Residue replacements in an antibody Fv against a GIY-YIG nuclease

The target is an archaeal GIY-YIG nuclease family protein, or possibly one domain of it: MGDYSIYYITRGPVRGSCEHRHRTIGYAYHCLRHDIESAEKEGTFSDRRIYAVANGRERELLEHEILELDSARRDSLNREILKQDKKRLTGSNKR

The starting Fv, numbered sequentially along each chain, is: VH: QVQLVQSGAEVKKPGASVKVSCKASGYNFAKSILHWVRQAPGQRLEWMGDIYIDKDKTGYNQKFKGRVTITRDTSASTAYMELSSLRSEDTAVYYCARSYYNSLGSWGQGTLVTVSS VL: DIVMTQSPLSLPVTPGEPASISCRSRQSLEDIYGRKFLAWYLQKPGQSPQLLIYKISNRASGVPDRFSGSGSGTDFTLKISRVEAEDVGVYYCFQNLGRRGTFGGGTKLEIK

All structures and effects described here are predictions from a structural model and remain unverified by experiment.

(1) Once VH p.Tyr52Phe + VL p.Tyr33Ile + VL p.Lys55Thr is introduced, binding is expected to fall sharply relative to the template, the best design so far. Originally, VH Tyr52 rests on target Val14, and VL Lys55 forms a salt bridge with target Glu40. VL Tyr33, in CDR-L1, lies against target Leu32, Arg49, Ile50 and Leu69 and hydrogen-bonds to the Ile50 backbone. The candidate cannot be placed reliably, so the loss of these polar groups is only a possible cause. The starting design remains the template.

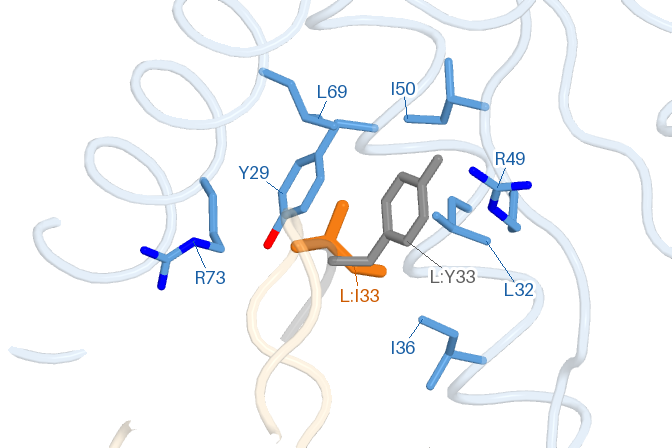
VL p.Tyr33Ile near target Leu32, Arg49, Ile50 and Leu69, with the old side chain gray, the new one orange and target residues blue. These views use one predicted model apiece and draw its polar contacts as dashes; the discussion ignores those that don't recur across predictions.

(2) If VH p.Ile33Gln + VH p.Lys57Val is tested, it should come out ahead of the template. VH Ile33, in CDR-H1, leans on target Phe45, and VH Lys57, in CDR-H2, grazes target Pro13; neither new residue makes a persistent contact. VL Arg35 and VL Phe37 now meet Phe45, so the gain may come from the light chain engaging this ring. Both replacements are carried forward.

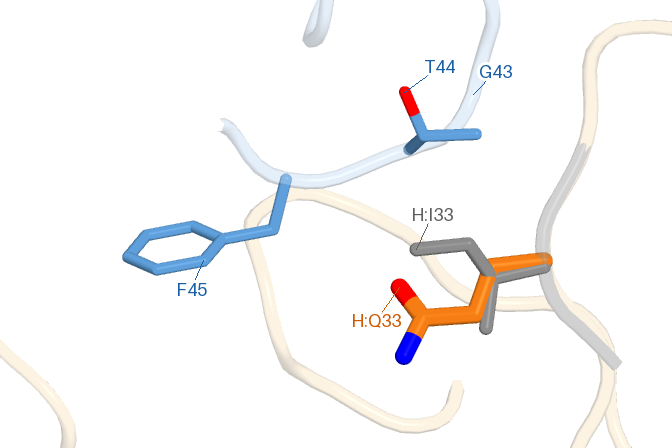
VH p.Ile33Gln near target Gly43, Thr44 and Phe45, with the old binder superposed on the new pose.

(3) On the model's evidence, VH p.Lys31His + VH p.Ser32Thr + VL p.Gly34Tyr is a large loss for binding. Neither VH position holds the target beforehand, and afterwards only His31 brushes target Thr44. VL Tyr34 packs against target Arg73, which the glycine scarcely reaches. These contacts do not explain the loss, although CDR-L1 may need the backbone freedom of glycine. The template is retained.

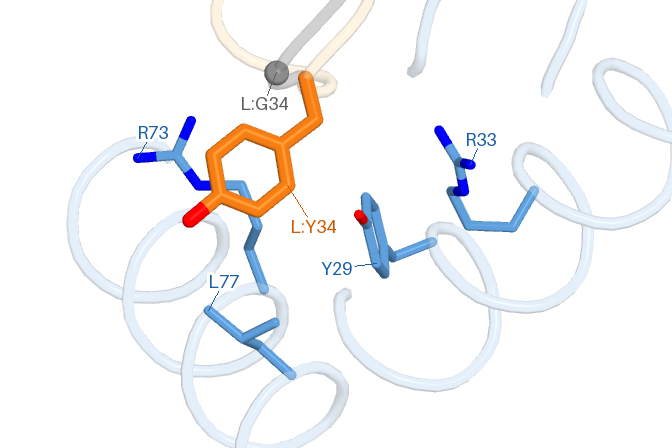
VL p.Gly34Tyr with target Tyr29, Arg33, Arg73 and Leu77.

(4) The pair VH p.Ser99Arg + VL p.Leu97His is predicted to weaken affinity. In CDR-H3, VH Ser99 just reaches target Gly43, whereas the longer arginine lies against target Phe45. VL position 97, in CDR-L3, has no lasting contact in either form. The contacts offer no clear cause, and neither replacement is kept.

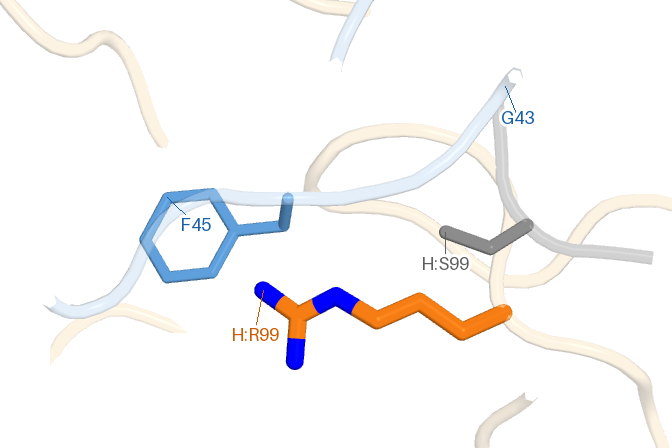
VH p.Ser99Arg with target Gly43 and Phe45.

(5) With VH p.Tyr101Asn + VH p.Leu104Ala, binding is expected to increase. VH Tyr101 rests on target Glu40; the asparagine instead makes a backbone-to-backbone hydrogen bond with target Gly43, against which VH Tyr100 now settles. VH position 104 has no stable contact before or after. Smaller side chains may let CDR-H3 fit this target loop more closely, though their shares cannot be separated. This candidate becomes the template.

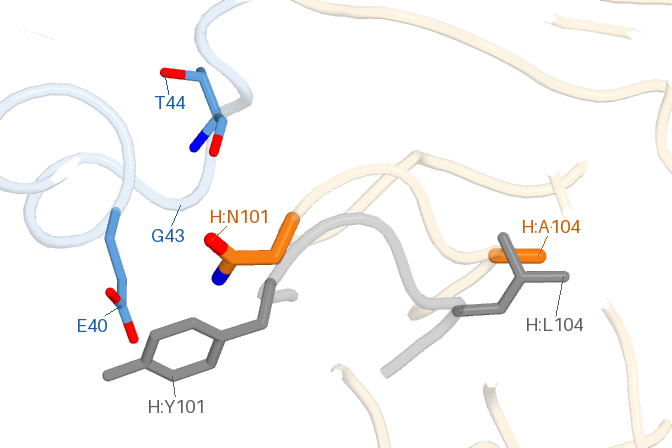
VH p.Tyr101Asn + VH p.Leu104Ala with target Glu40, Gly43 and Thr44.

(6) If VH p.Ser99Tyr + VL p.Gly98Val is tested, it should fall behind the template. The tyrosine only skims target Gly43, as the serine does, and VL position 98 gains no hold on the target. The contacts leave the decline unexplained; a branched residue might strain CDR-L3. The template stands.

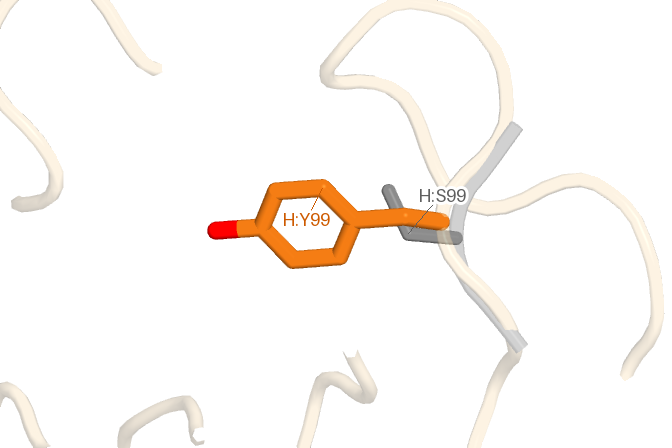
VH p.Ser99Tyr, with no target residue close enough to be drawn.

(7) Judged by the prediction, VH p.Tyr52Ile + VL p.Phe37Trp is a major setback for binding. The new residues keep their respective partners, target Val14 and Phe45, and VH Gln33 also reaches Phe45. However, VL Arg35 leaves that ring, and VH Lys55 and VH Asn101 lose their hydrogen bonds to the backbone of target Val14 and Gly43, respectively. The altered shapes seem to unsettle neighboring contacts, and the candidate is discarded.

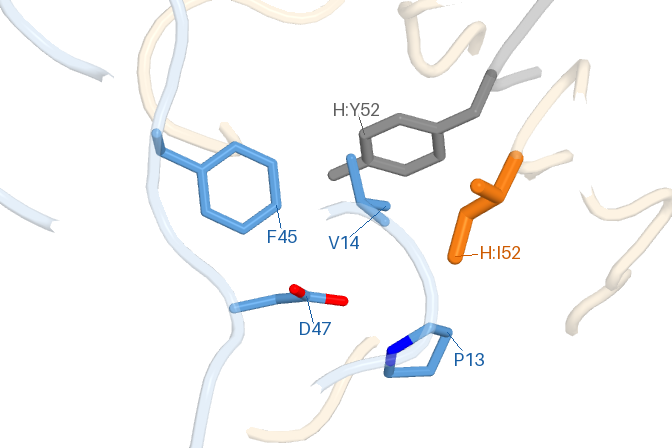
VH p.Tyr52Ile with target Pro13, Val14, Phe45 and Asp47.

(8) For VH p.Ser99Arg + VL p.Gly34Phe, the model predicts much weaker affinity. Where the small residues barely make contact, VH Arg99 meets target Thr44 and Phe45, and VL Phe34 meets target Asp70 and Arg73. VH Lys31 and VH Tyr52 also reach target Glu42 and Phe45, respectively. Yet VH Tyr100 and VH Asn101 release target Gly43, and VL Ile32 leaves target Leu69. The added bulk may displace more useful contacts than it creates. The template is unchanged.

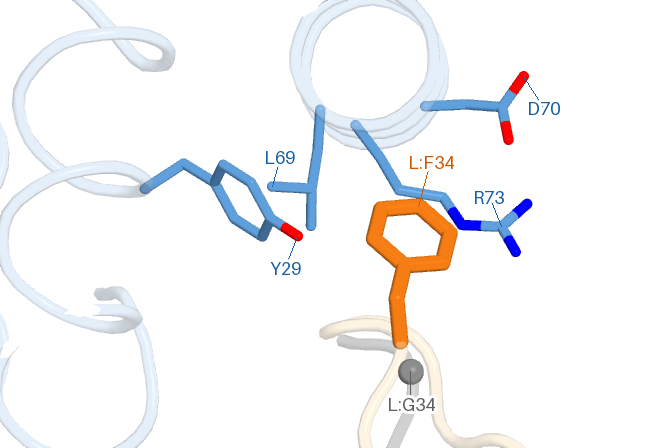
VL p.Gly34Phe with target Tyr29, Leu69, Asp70 and Arg73.

(9) Once VH p.Asn102Met + VL p.Ile32Trp is made, binding is expected to decrease greatly. The methionine preserves the asparagine's contact with target Phe45. VL Ile32 sits on target Leu69 and hydrogen-bonds through its backbone to target Arg73, while the tryptophan exchanges both for target Ile66. The indole may be too large for the original site on the helix. Neither replacement is adopted.

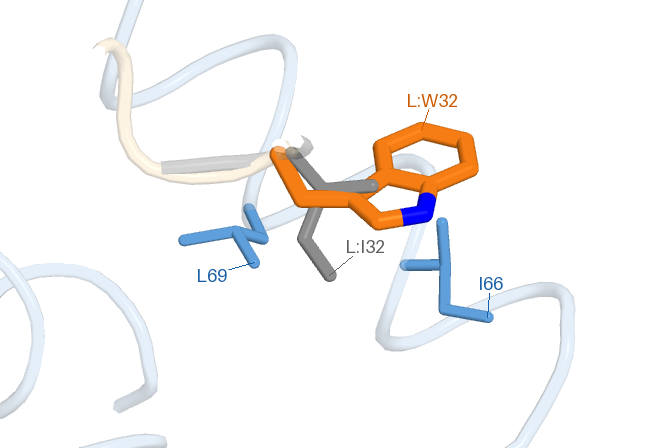
VL p.Ile32Trp with target Ile66 and Leu69.

(10) If VH p.Asp54Pro + VH p.Tyr100Phe is tested, it should trail the template. VH position 54, in CDR-H2, has no steady partner either way. VH Phe100 only grazes target Gly43, where the tyrosine packs, and the VH Asn101 hydrogen bond to Gly43 disappears. A looser CDR-H3 is a plausible cause, as is a proline constraining CDR-H2. The template is kept.

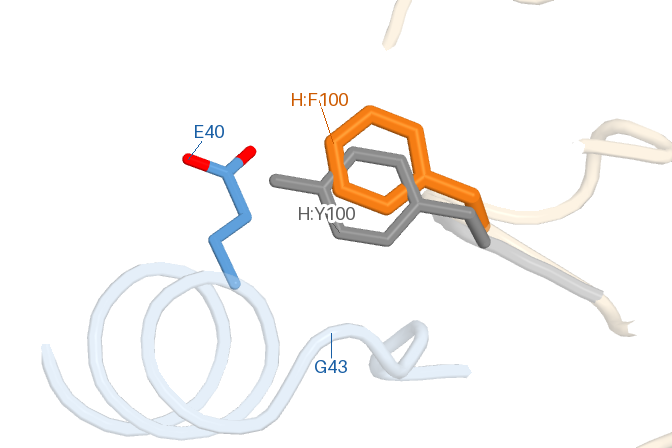
VH p.Tyr100Phe with target Glu40 and Gly43.

(11) As modelled, VH p.Ser99Asn + VL p.Arg35Val costs a great deal of binding. VL Arg35 lies across target Ile36 and Phe45 and hydrogen-bonds to the backbone of target Ser46 and Arg48; the short, apolar valine merely brushes Ile36. VH Asn99 trades a faint contact with target Gly43 for one with Phe45, and VH Asn101 loses its Gly43 bond. Nothing appears to compensate for these losses, and the candidate is dropped.

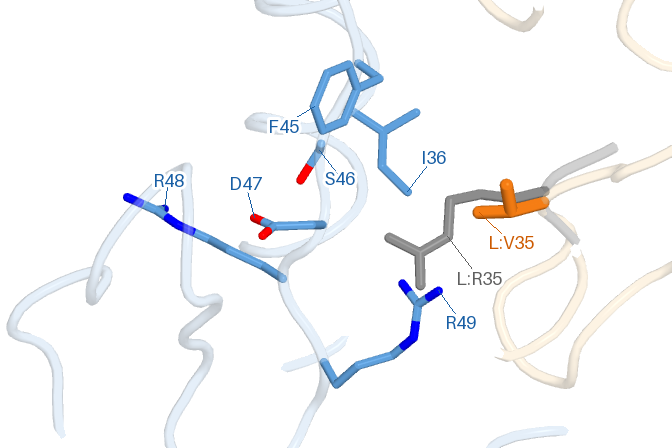
VL p.Arg35Val with target Ile36 and the Phe45 to Arg49 segment.

(12) The combination VL p.Tyr33Phe + VL p.Lys55Arg is predicted to weaken affinity severely. Lacking a hydroxyl, VL Phe33 makes no bond to target Ile50 and lies along target Tyr29, Leu32, Arg33 and Ile36. VL Arg55 meets target Phe45 instead of pairing with Glu40. The pose shifts, breaking the VH Lys55 bond to target Val14 and the CDR-H3 contacts with target Gly43. The hydroxyl may fix the ring's position, although it is not removed in isolation. The template holds.

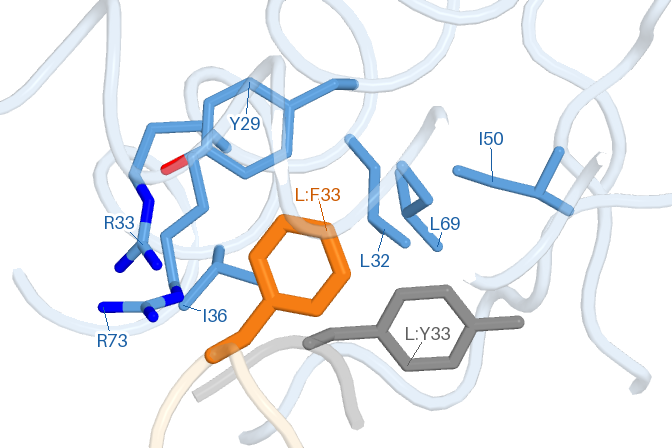
VL p.Tyr33Phe with target Tyr29, Leu32, Arg33, Ile36 and Ile50.

(13) With VH p.Tyr52Asp + VH p.Asn101Tyr + VL p.Arg35Tyr, binding is expected to drop steeply. The replacements put a charge where a ring meets hydrophobic target Val14, restore bulk beside target Gly43, and remove the arginine that bonds to target Ser46 and Arg48. No dependable pose emerges, so new contacts cannot be assigned and the cause is uncertain. None is carried forward.

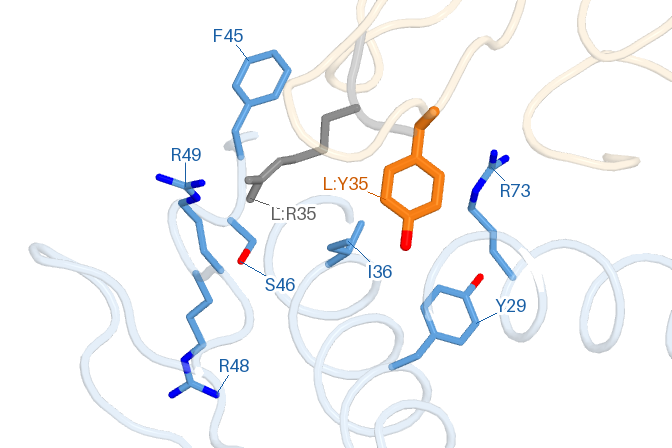
VL p.Arg35Tyr with target Ile36, Phe45, Ser46 and Arg48.

(14) If VL p.Tyr33Trp + VL p.Tyr54Phe is tested, it should finish far behind the template. The tryptophan keeps target Leu32, Arg49, Ile50 and Leu69 and adds Leu61, but loses the hydrogen bond to the Ile50 backbone. VL framework position 54 has no lasting contact in either form. Extra hydrophobic surface apparently cannot replace that bond, which isoleucine and phenylalanine side chains also cannot make. The template is retained.

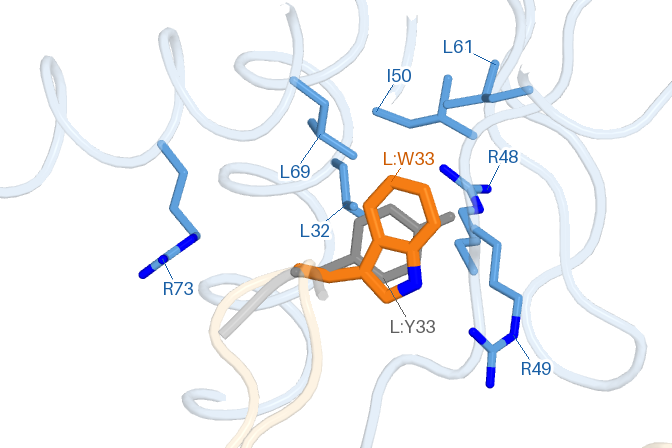
VL p.Tyr33Trp with target Leu32, Arg49, Ile50, Leu61 and Leu69.

(15) By the model's account, VH p.Asp54Gly + VH p.Ser99Tyr + VL p.Arg35Gln is a gain for binding. The pose shifts, and VH Tyr99, unlike the serine, packs on target Glu40, Gly43, Thr44 and Phe45 and hydrogen-bonds to Glu40. VH Lys31 reaches target Glu42, while VH Gln33 meets Thr44 and bonds backbone to backbone with Gly43. VH position 54 still has no steady partner. VL Gln35 keeps only target Ile36 of the arginine's contacts, and both the VL Lys55 salt bridge and the Gly43 contacts of VH Tyr100 and VH Asn101 are lost. Since the same tyrosine scarcely engages in candidate 6, its fit probably depends on the accompanying replacements. All three enter the template.

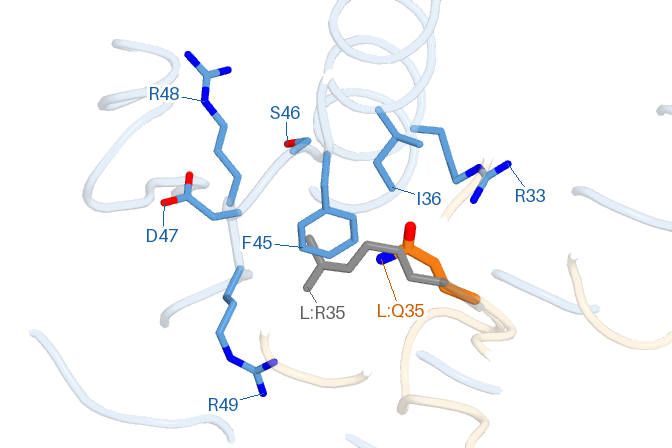
VL p.Arg35Gln with target Arg33, Ile36 and the Phe45 to Arg49 segment.

(16) For VH p.Lys55Arg + VH p.Val57Leu + VL p.Arg99Ile, affinity is predicted to be far weaker. All three original residues lie at target Val14: VH Lys55 packs on it and bonds to its backbone, VH Val57 rests against it, and VL Arg99 grazes it. Larger CDR-H2 side chains might crowd this loop, but without a trustworthy pose that remains conjecture. The template stays.

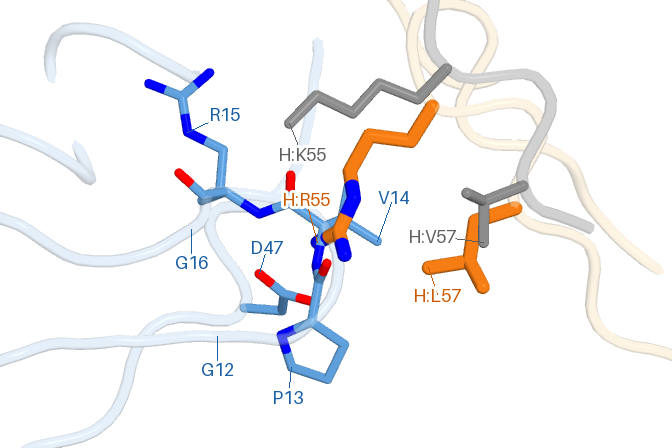
VH p.Lys55Arg + VH p.Val57Leu near target Pro13, Val14 and Arg15, with the candidate superposed on the template's pose.

The best design overall is candidate 15, which accumulates VH p.Ile33Gln + VH p.Asp54Gly + VH p.Lys57Val + VH p.Ser99Tyr + VH p.Tyr101Asn + VH p.Leu104Ala + VL p.Arg35Gln. It has a confidently modelled interface and is predicted to bind far better than the starting Fv.

Its sequence is: VH: QVQLVQSGAEVKKPGASVKVSCKASGYNFAKSQLHWVRQAPGQRLEWMGDIYIGKDVTGYNQKFKGRVTITRDTSASTAYMELSSLRSEDTAVYYCARYYNNSAGSWGQGTLVTVSS VL: DIVMTQSPLSLPVTPGEPASISCRSRQSLEDIYGQKFLAWYLQKPGQSPQLLIYKISNRASGVPDRFSGSGSGTDFTLKISRVEAEDVGVYYCFQNLGRRGTFGGGTKLEIK

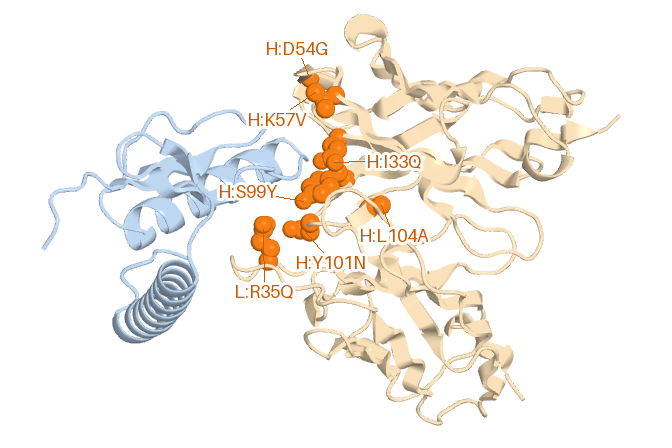
The final complex, with the target pale blue, the binder pale orange and side chains that differ from the start as orange spheres.

The predictions favor a binder that holds three regions of this target. The first is the helix face and strand bearing target Leu32, Arg49, Ile50 and Leu69, which suit VL Tyr33, with its ring for packing and its hydroxyl for the Ile50 backbone. Beside it, the compact VL Ile32 covers target Leu69, and VL Gln35 meets target Ile36. The second, target Glu40 to Phase45, suits a mixture of rings and hydrogen-bonding groups: VH Tyr99 spans it, VH Gln33 and VH Tyr52 bond to its backbone, the small VH Asn101 meets Glu40, and VH Asn102 and VL Phe37 lie against Phe45. The third, target Val14, is gathered between VH Tyr52, VH Val57 and VH Lys55, whose polar contact secures its backbone.

Because replacements always come in groups, the cautions are inferences. The predictions disfavor losing tyrosine at VL 33 or VH 52, placing large rings at VL 32, 34 or 37, introducing arginine at VH 99, and enlarging the residues around target Val14. The VL Arg35 hydrogen bonds and the VL Lys55 salt bridge appear dispensable when the heavy chain compensates. Added bulk is favored only where it fits the target's surface and the hydrogen bonds it displaces are made good.